Designing a minibinder for a Bet v I family protein

The target is a Bet v I/Major latex protein domain-containing protein from the plant Lithospermum erythrorhizon. The binding site spans helical surfaces and a loop near the end of the chain, mixing hydrophobic side chains with charged and polar groups.

Target sequence: MGLRGKESKQIEIKCDDNLFFEVLRYGLSHVSKLSPETIQGCDLVEGQWGAVGCVICWNFNCDGKENVAKEMISVIDEKNRLMEFKVIEGDMMKAYKSFVSTFQSANNTVTWTIEYEKTNENVPNPTSLLELLAKITRDIDINHQAIPGLAANN

The starting binder has 87 residues and meets this site with its second and third helices.

Starting sequence: MSEFFEFLSEEELEEINREMNKVRRTLFFGYLDVQEELEKAKEEGDEEAAREQERLKREIARALREFKKLRKEFKAEAREVRRARRR

Structure prediction before any mutation:
């Protein structure tokens, strides 16, 4: 039971994997409308939407508590529909020395993986943050399905 | 196999695909923006604005459906060109 941990969660989606990835890459500014219970704000602080190195400030709700965090997009792998987000600032850094989340979409399945190192042994595992990512994913998928021409059409 | 597709390089086929994905996400984002404006119009009791946003919403949905047909055709043609080149 070290301070380092890794957790993953898979979410089945009905939307096309490529479109879902495009929305995540270029449409993060719309997430507060797609998943308003989880995300209340999403502001570009540095860089450009859809580019490696951009920094996004998130205002989000996790377990009924408001949080602010800055994340940098550290990896974009178009071929594998994969994106890596690194927390670089915010209250989360009091609990975690490092926190990295990785999105990947394939075969109508989104996989979120979080890798972290806790600041101390009393910090609980961040399962609620992984569940928050899962809820955001489902909310995006539901909104896609409501629009003719965007549903999975494999 | 379309004669036009036979002259496209692999790089050109990939570029067309990227442009089509850009169109798809742009239309999706536009649909979300129209939905938001529609909700605002309803909350304000602006019936004329609400009708206009409903119309735009339908037009974007129509464009998405038509674009889906175009994408399927492109993907089928690209697949045939790639198969023929392996011979």
């Amino acid at each position: 039971m070290g301070l380092r941990g890794k957790e993953s969660k898979q979410i089945e989606i009905k939307c096309d994997d490529n479109l879902f990835f495009e929305v995540l890459r270029y449409g993060l500014s719309h997430v507060s409308k797609l998943s308003p219970e989880t995300i209340q704000g999403c502001d570009l602080v540095e860089g450009q939407w859809g580019a490696v190195g951009c920094v996004i400030c998130w205002n989000f709700n996790c377990d009924g508590k408001e949080n602010v965090a800055k994340e940098m997009i550290s990896v974009i792998d178009e071929k594998n529909r994969l994106m890596e987000f690194k927390v670089i600032e915010g209250d989360m850094m009091k609990a975690y020395k490092s926190f990295v989340s990785t999105f990947q979409s394939a075969n109508n399945t989104v996989t979120w993986t979080i890798e972290y190192e806790k600041t101390n042994e009393n910090v609980p595992n961040p399962t609620s943050l992984l569940e928050l990512l899962a809820k955001i994913t489902r909310d995006i998928d539901i909104n896609h399905q409501a629009i003719p021409g965007l549903a999975a059409n494999n | 196999m379309s004669e036009f597709f036979e002259f496209l390089s692999e790089e050109e086929l990939e570029e067309i695909n990227r442009e089509m994905n850009k169109v798809r996400r742009t239309l999706f984002f536009g649909y979300l923006d129209v939905q938001e404006e529609l909700e605002k119009a309803k909350e304000e009791g602006d019936e004329e604005a609400a009708r206009e946003q409903e119309r735009l919403k339908r037009e974007i949905a129509r464009a998405l459906r038509e674009f889906k047909k175009l994408r399927k055709e492109f993907k089928a043609e690209a697949r045939e060109v790639r198969r023929a080149r392996r011979r």

All structures and binding outcomes here come from computation, with nothing measured in the lab. Each step makes substitutions in the baseline, the best binder so far, and they carry forward only if they improve on it.

Problem: On helix 2, Asn21 grazes target Glu22 and Asp33 grazes target His30. On helix 3, Lys68 rests against target Gly149 and Asn153. What do N21Y, D33L and K68T do?

Solution: Predicted affinity falls. The variant has no reliable modelled placement, so contacts cannot show which substitution is responsible.

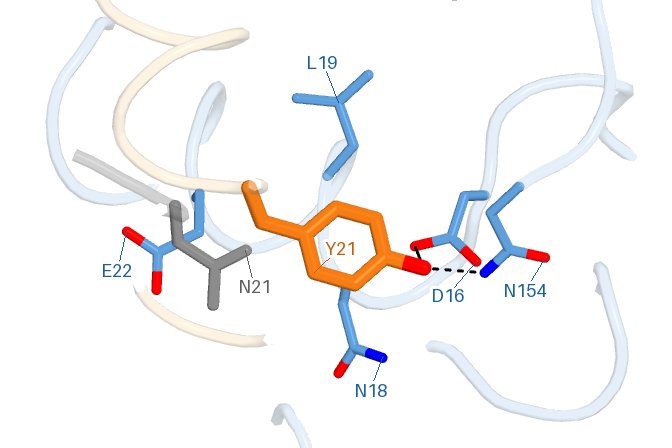
N21Y near target Asn18, Leu19 and Glu22, with the old side chain gray, the new one orange and target residues blue. Dashes in these pictures mark polar contacts in a single prediction; the description keeps to bonds found in a majority of the models.

Problem: Arg25 and Glu36, on helix 2, form salt bridges with target Glu22 and Lys33 respectively. Leu64 and Arg65, on helix 3, lie against the target loop. How do R25N, E36I, L64E and R65P fare?

Solution: They are predicted to diminish binding. The binder shifts, both bridges disappear, and Phe28 leaves target Val23 and Leu150. New hydrogen bonds from Asn25 apparently fail to compensate, and proline may also distort helix 3.

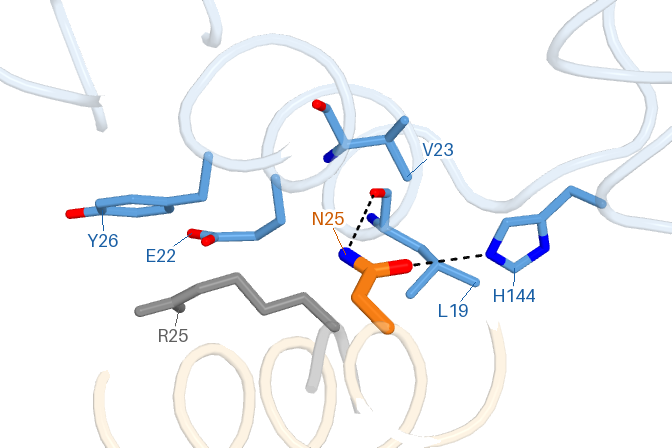
R25N with target Leu19, Glu22, Tyr26 and His144.

Problem: What if E36F alone replaces the glutamate paired with target Lys33?

Solution: Predicted affinity holds about level, and the baseline stays. Phe36 still leans on the lysine, suggesting that nonpolar contact can stand in for this salt bridge.

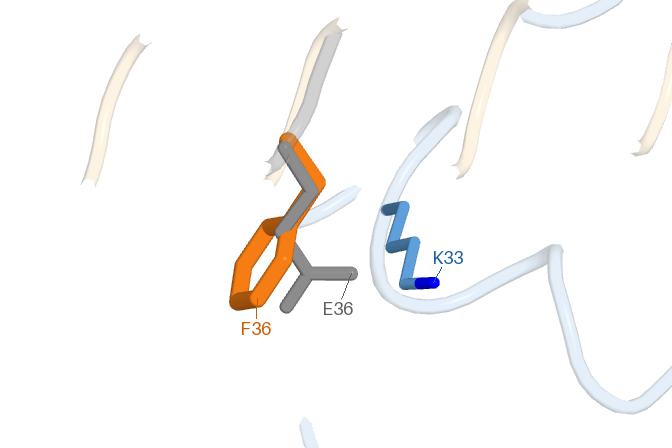
E36F beside target Lys33.

Problem: Ala61, on helix 3, only brushes target Pro148. What comes of removing its methyl group with A61G?

Solution: Predicted affinity rises sharply, and A61G enters the baseline. Gly61 still makes scant contact, but binder Tyr31 now reaches target Pro148. The smaller residue may let the loop settle more comfortably, though the contacts alone hardly explain so large an effect.

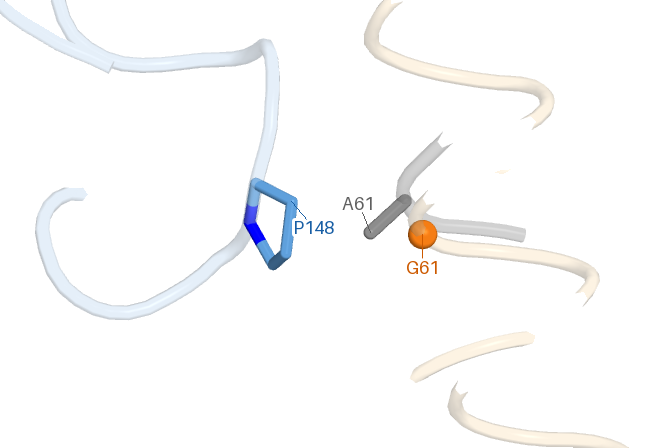
A61G beside target Pro148.

Problem: Phe28, on helix 2, nestles among target Leu19, Val23, Ile147 and Leu150. Arg25 pairs with target Glu22, while Leu64 and Lys68 hold the target loop. What follows from R25Q, F28D, L64K and K68Y?

Solution: Predicted affinity falls steeply, and no dependable binding arrangement emerges. Placing charges against a hydrophobic surface is a plausible cause, although the substitutions act together here.

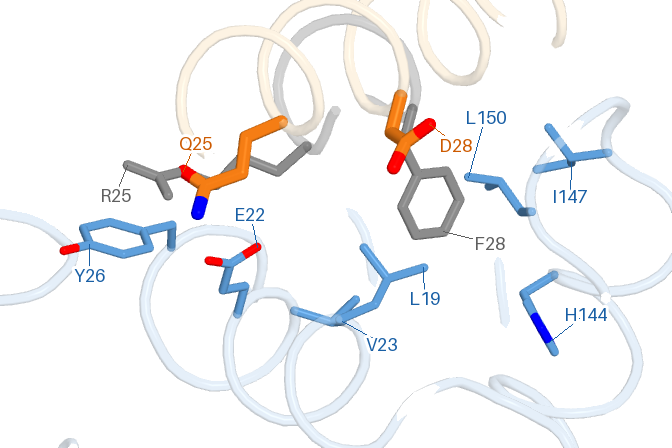
F28D and R25Q laid onto the baseline's pose, near target Glu22, Val23, Ile147 and Leu150.

Problem: Lys68 touches target Gly149 and hydrogen bonds to the backbone of target Ala151. What does K68Y do by itself?

Solution: It is predicted to diminish binding greatly. Tyr68 lies against target Leu150 and Asn154, but the backbone bond is gone. A flexible lysine probably reaches the loop's carbonyl oxygens more easily than a rigid ring can.

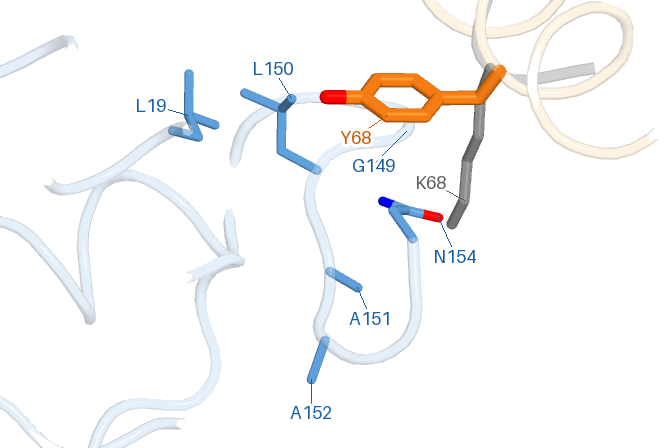
K68Y with target Gly149, Leu150, Ala151 and Asn154.

Problem: On helix 2, Phe29 covers target Val23, Tyr26, Gly27 and His30, and Leu32 meets target His30, Leu34 and Ile147. Arg65 touches target Pro148. What about F29L, L32I and R65E?

Solution: The trio is predicted to boost binding and joins the baseline. Leu29 keeps target Gly27 and His30, Ile32 trades target Ile147 for Lys33, and Glu65 hydrogen bonds to the backbone of target Gly149. Helix 2 may sit more snugly, since Phe28 now also reaches target Leu34, Asn143 and His144, but no single substitution can claim the gain.

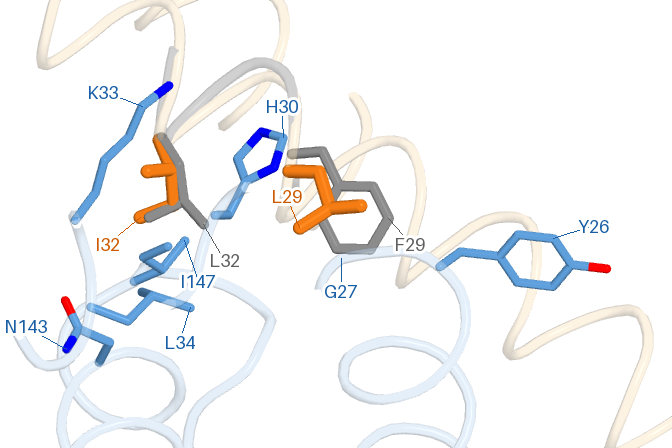
F29L and L32I with target Gly27, His30, Lys33 and Leu34.

Problem: Asn21 now hydrogen bonds to target Asp16 and Asn18, Arg25 still pairs with target Glu22, and Phe28 fills the hydrophobic patch. How do N21H, R25N and F28K change things?

Solution: Predicted affinity falls a long way, leaving the binder's position uncertain. Burying a lysine where the ring sat is likely to be part of the cost.

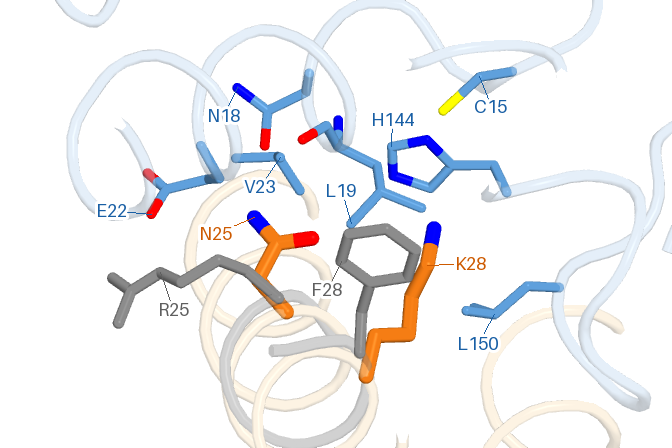
F28K and R25N laid onto the baseline's pose, near target Glu22, Val23, His144 and Leu150.

Problem: Asp33 and Glu36 both form salt bridges with target Lys33, and Asp33 hydrogen bonds to target His30. Leu64 touches target Gly149 and Leu150, and Glu65 bonds to the loop's backbone. What is the effect of D33I, E36Q, L64M and E65L?

Solution: The set is predicted to diminish binding severely, and the complex cannot be modelled with confidence. Losing both acids facing target Lys33 may matter, but their share cannot be separated from the rest.

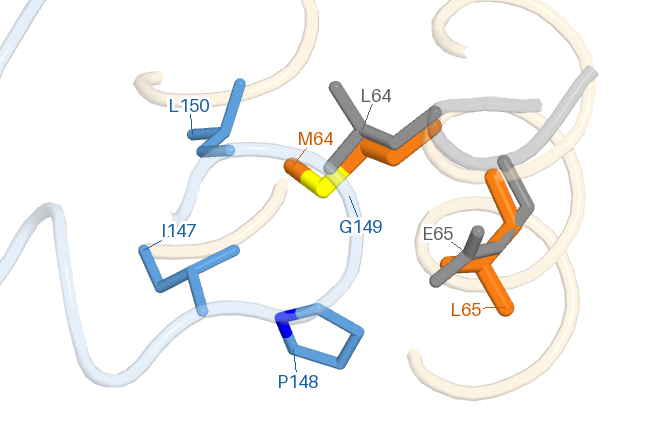
L64M and E65L beside target Ile147, Pro148, Gly149 and Leu150.

Problem: Phe28 contacts target Val23, Leu34, Asn143, His144, Ile147 and Leu150. What happens with the smaller hydrophobic side chain of F28V?

Solution: Predicted affinity falls. Val28 retains only target Val23 and Leu150. Being nonpolar seems insufficient here, as valine lacks the ring's reach across the patch.

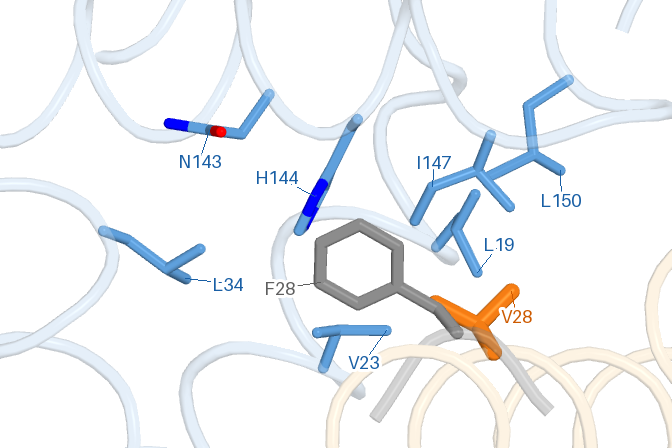
F28V among target Val23, Leu34, His144, Ile147 and Leu150.

Problem: Along helix 2, Arg18 touches target Glu78, Arg24 target Leu19 and Leu150, and Arg25 target Glu22, Val23 and Tyr26. Glu36 pairs with target Lys33. Where do R18T, R24S, R25T and E36D lead?

Solution: Predicted affinity rises, making this the baseline. Thr18 and Ser24 only skim the target, while Thr25 and Asp36 touch target Val23 and Lys33 respectively, without the old salt bridges. Lys68 gains hydrogen bonds to the backbones of target Pro148 and Ala151. Together, the shorter side chains may allow a better fit against the loop.

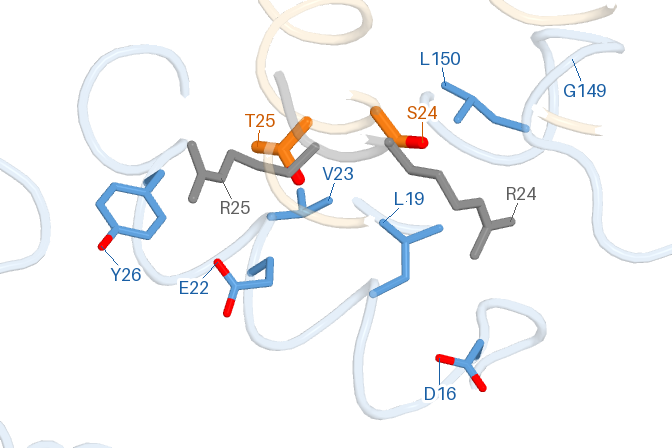
R25T and R24S with target Leu19, Glu22, Val23 and Leu150.

Problem: Thr25 sits on target Val23, and Phe28 spans the hydrophobic patch. Leu64 meets target Gly149 and Leu150, while Glu65 now only grazes the loop. What do T25I, F28L, L64M and E65N bring?

Solution: Predicted affinity falls sharply. Ile25 adds target Glu22 and Tyr26, Met64 moves to target Ile147, and Asn65 bonds to the loop's backbone. Leu28, however, misses target Leu34, Asn143 and His144, a loss that may outweigh the additions.

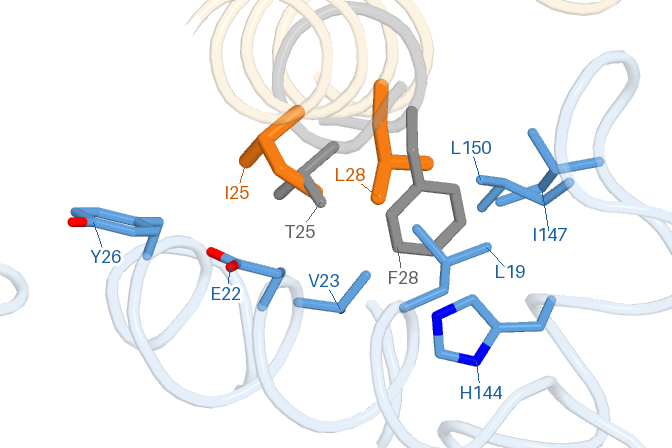
F28L and T25I with target Glu22, Val23, Tyr26 and His144.

Problem: Beside Phe28 and its patch, Leu29 contacts target Gly27 and His30. On helix 3, Glu65 and Lys72 lightly touch the target loop. How does the binder respond to F28M, L29I, E65D and K72E?

Solution: These substitutions are predicted to diminish binding greatly. Asp65 and Glu72 hydrogen bond to the loop, but Met28 keeps only target Val23, Ile147 and Leu150, and Ile29 loses target Gly27. Peripheral polar bonds probably cannot repay poorer central packing.

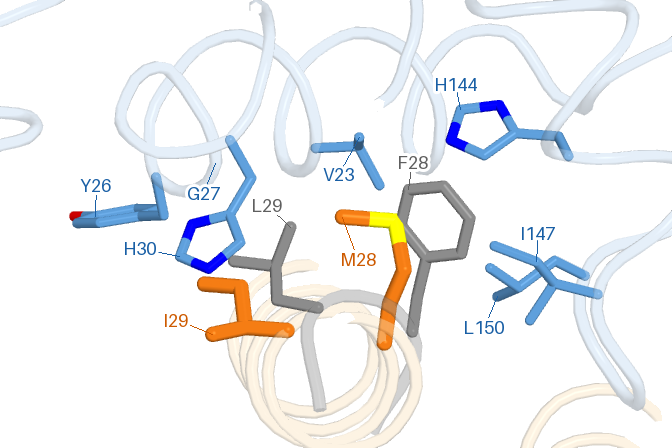
F28M and L29I with target Val23, Gly27, His30 and Ile147.

Problem: Phe28 covers the patch, Lys68 hydrogen bonds to target Pro148, Ala151 and Asn154, and Glu77 on helix 3 has no lasting target contact. What results from F28V, K68A and E77D?

Solution: There is a large fall in predicted affinity. Val28 again covers less, Ala68 merely touches target Gly149, and Asp77 stays clear. The drop exceeds that of F28V on the earlier baseline, plausibly because the lysine's bonds vanish too.

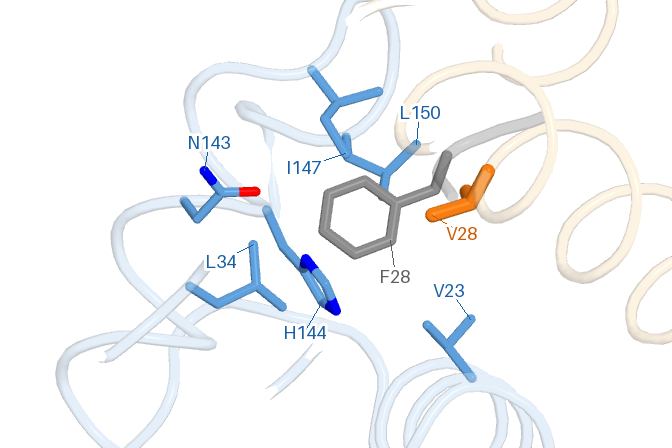
F28V with target Val23, Leu34, Asn143 and Leu150.

Problem: Thr25 touches target Val23, while Met1 at the binder's tip and Arg58 on helix 3 make no consistent target contact. What do M1P, T25L and R58E do?

Solution: Predicted affinity falls, even though Leu25 extends to target Glu22 and Tyr26. Pro1 and Glu58 remain outside the interface, and the contacts do not explain the result.

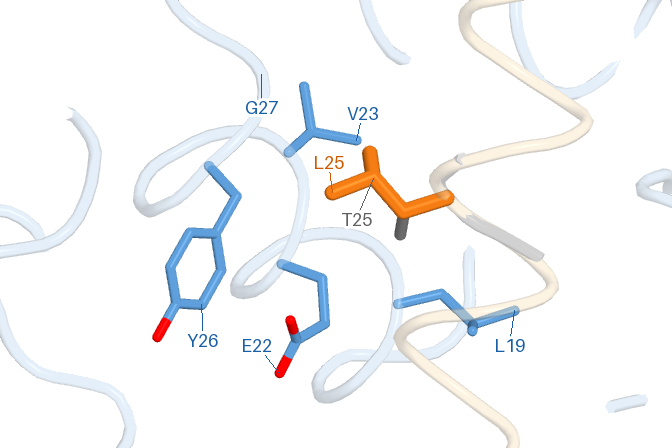
T25L with target Glu22, Val23 and Tyr26.

The best design carries R18T, R24S, R25T, F29L, L32I, E36D, A61G and R65E. Its interface is modelled with confidence, and its predicted binding is far better than the starting binder's.

Final sequence: MSEFFEFLSEEELEEINTEMNKVSTTLFLGYIDVQDELEKAKEEGDEEAAREQERLKREIGRALEEFKKLRKEFKAEAREVRRARRR

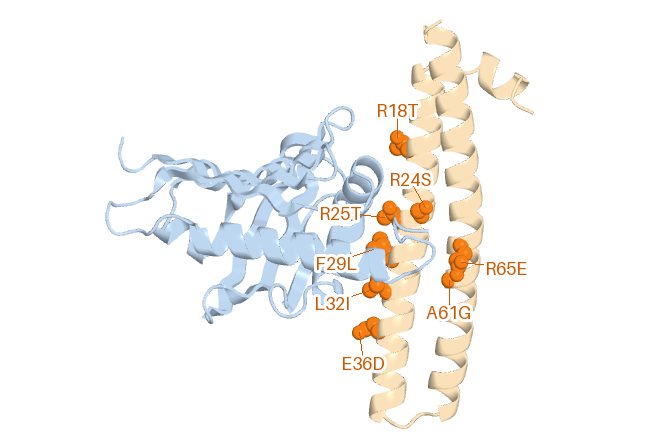
The final complex, with the target pale blue, the binder pale orange and side chains that differ from the start as orange spheres.

For this target, the predictions favor a binder with two anchors. Phe28 supplies a broad aromatic ring that links target Val23 and Leu34 to the stretch from Asn143 to Leu150. Lys68 supplies a long, flexible hydrogen bond donor for the target loop's backbone. Near that loop, glycine is strongly favored over alanine at binder position 61.

The supporting positions are less certain, because most change only in groups. The favored design has hydrophobic Leu29 and Ile32 around target His30, Leu64 against target Leu150, acidic Asp33 facing target Lys33, and short polar residues at binder positions 18, 24 and 25. A salt bridge from binder position 36 appears dispensable. The predictions argue against smaller or charged replacements for Phe28, against giving up Lys68, and against adding contacts at the rim at the expense of either anchor.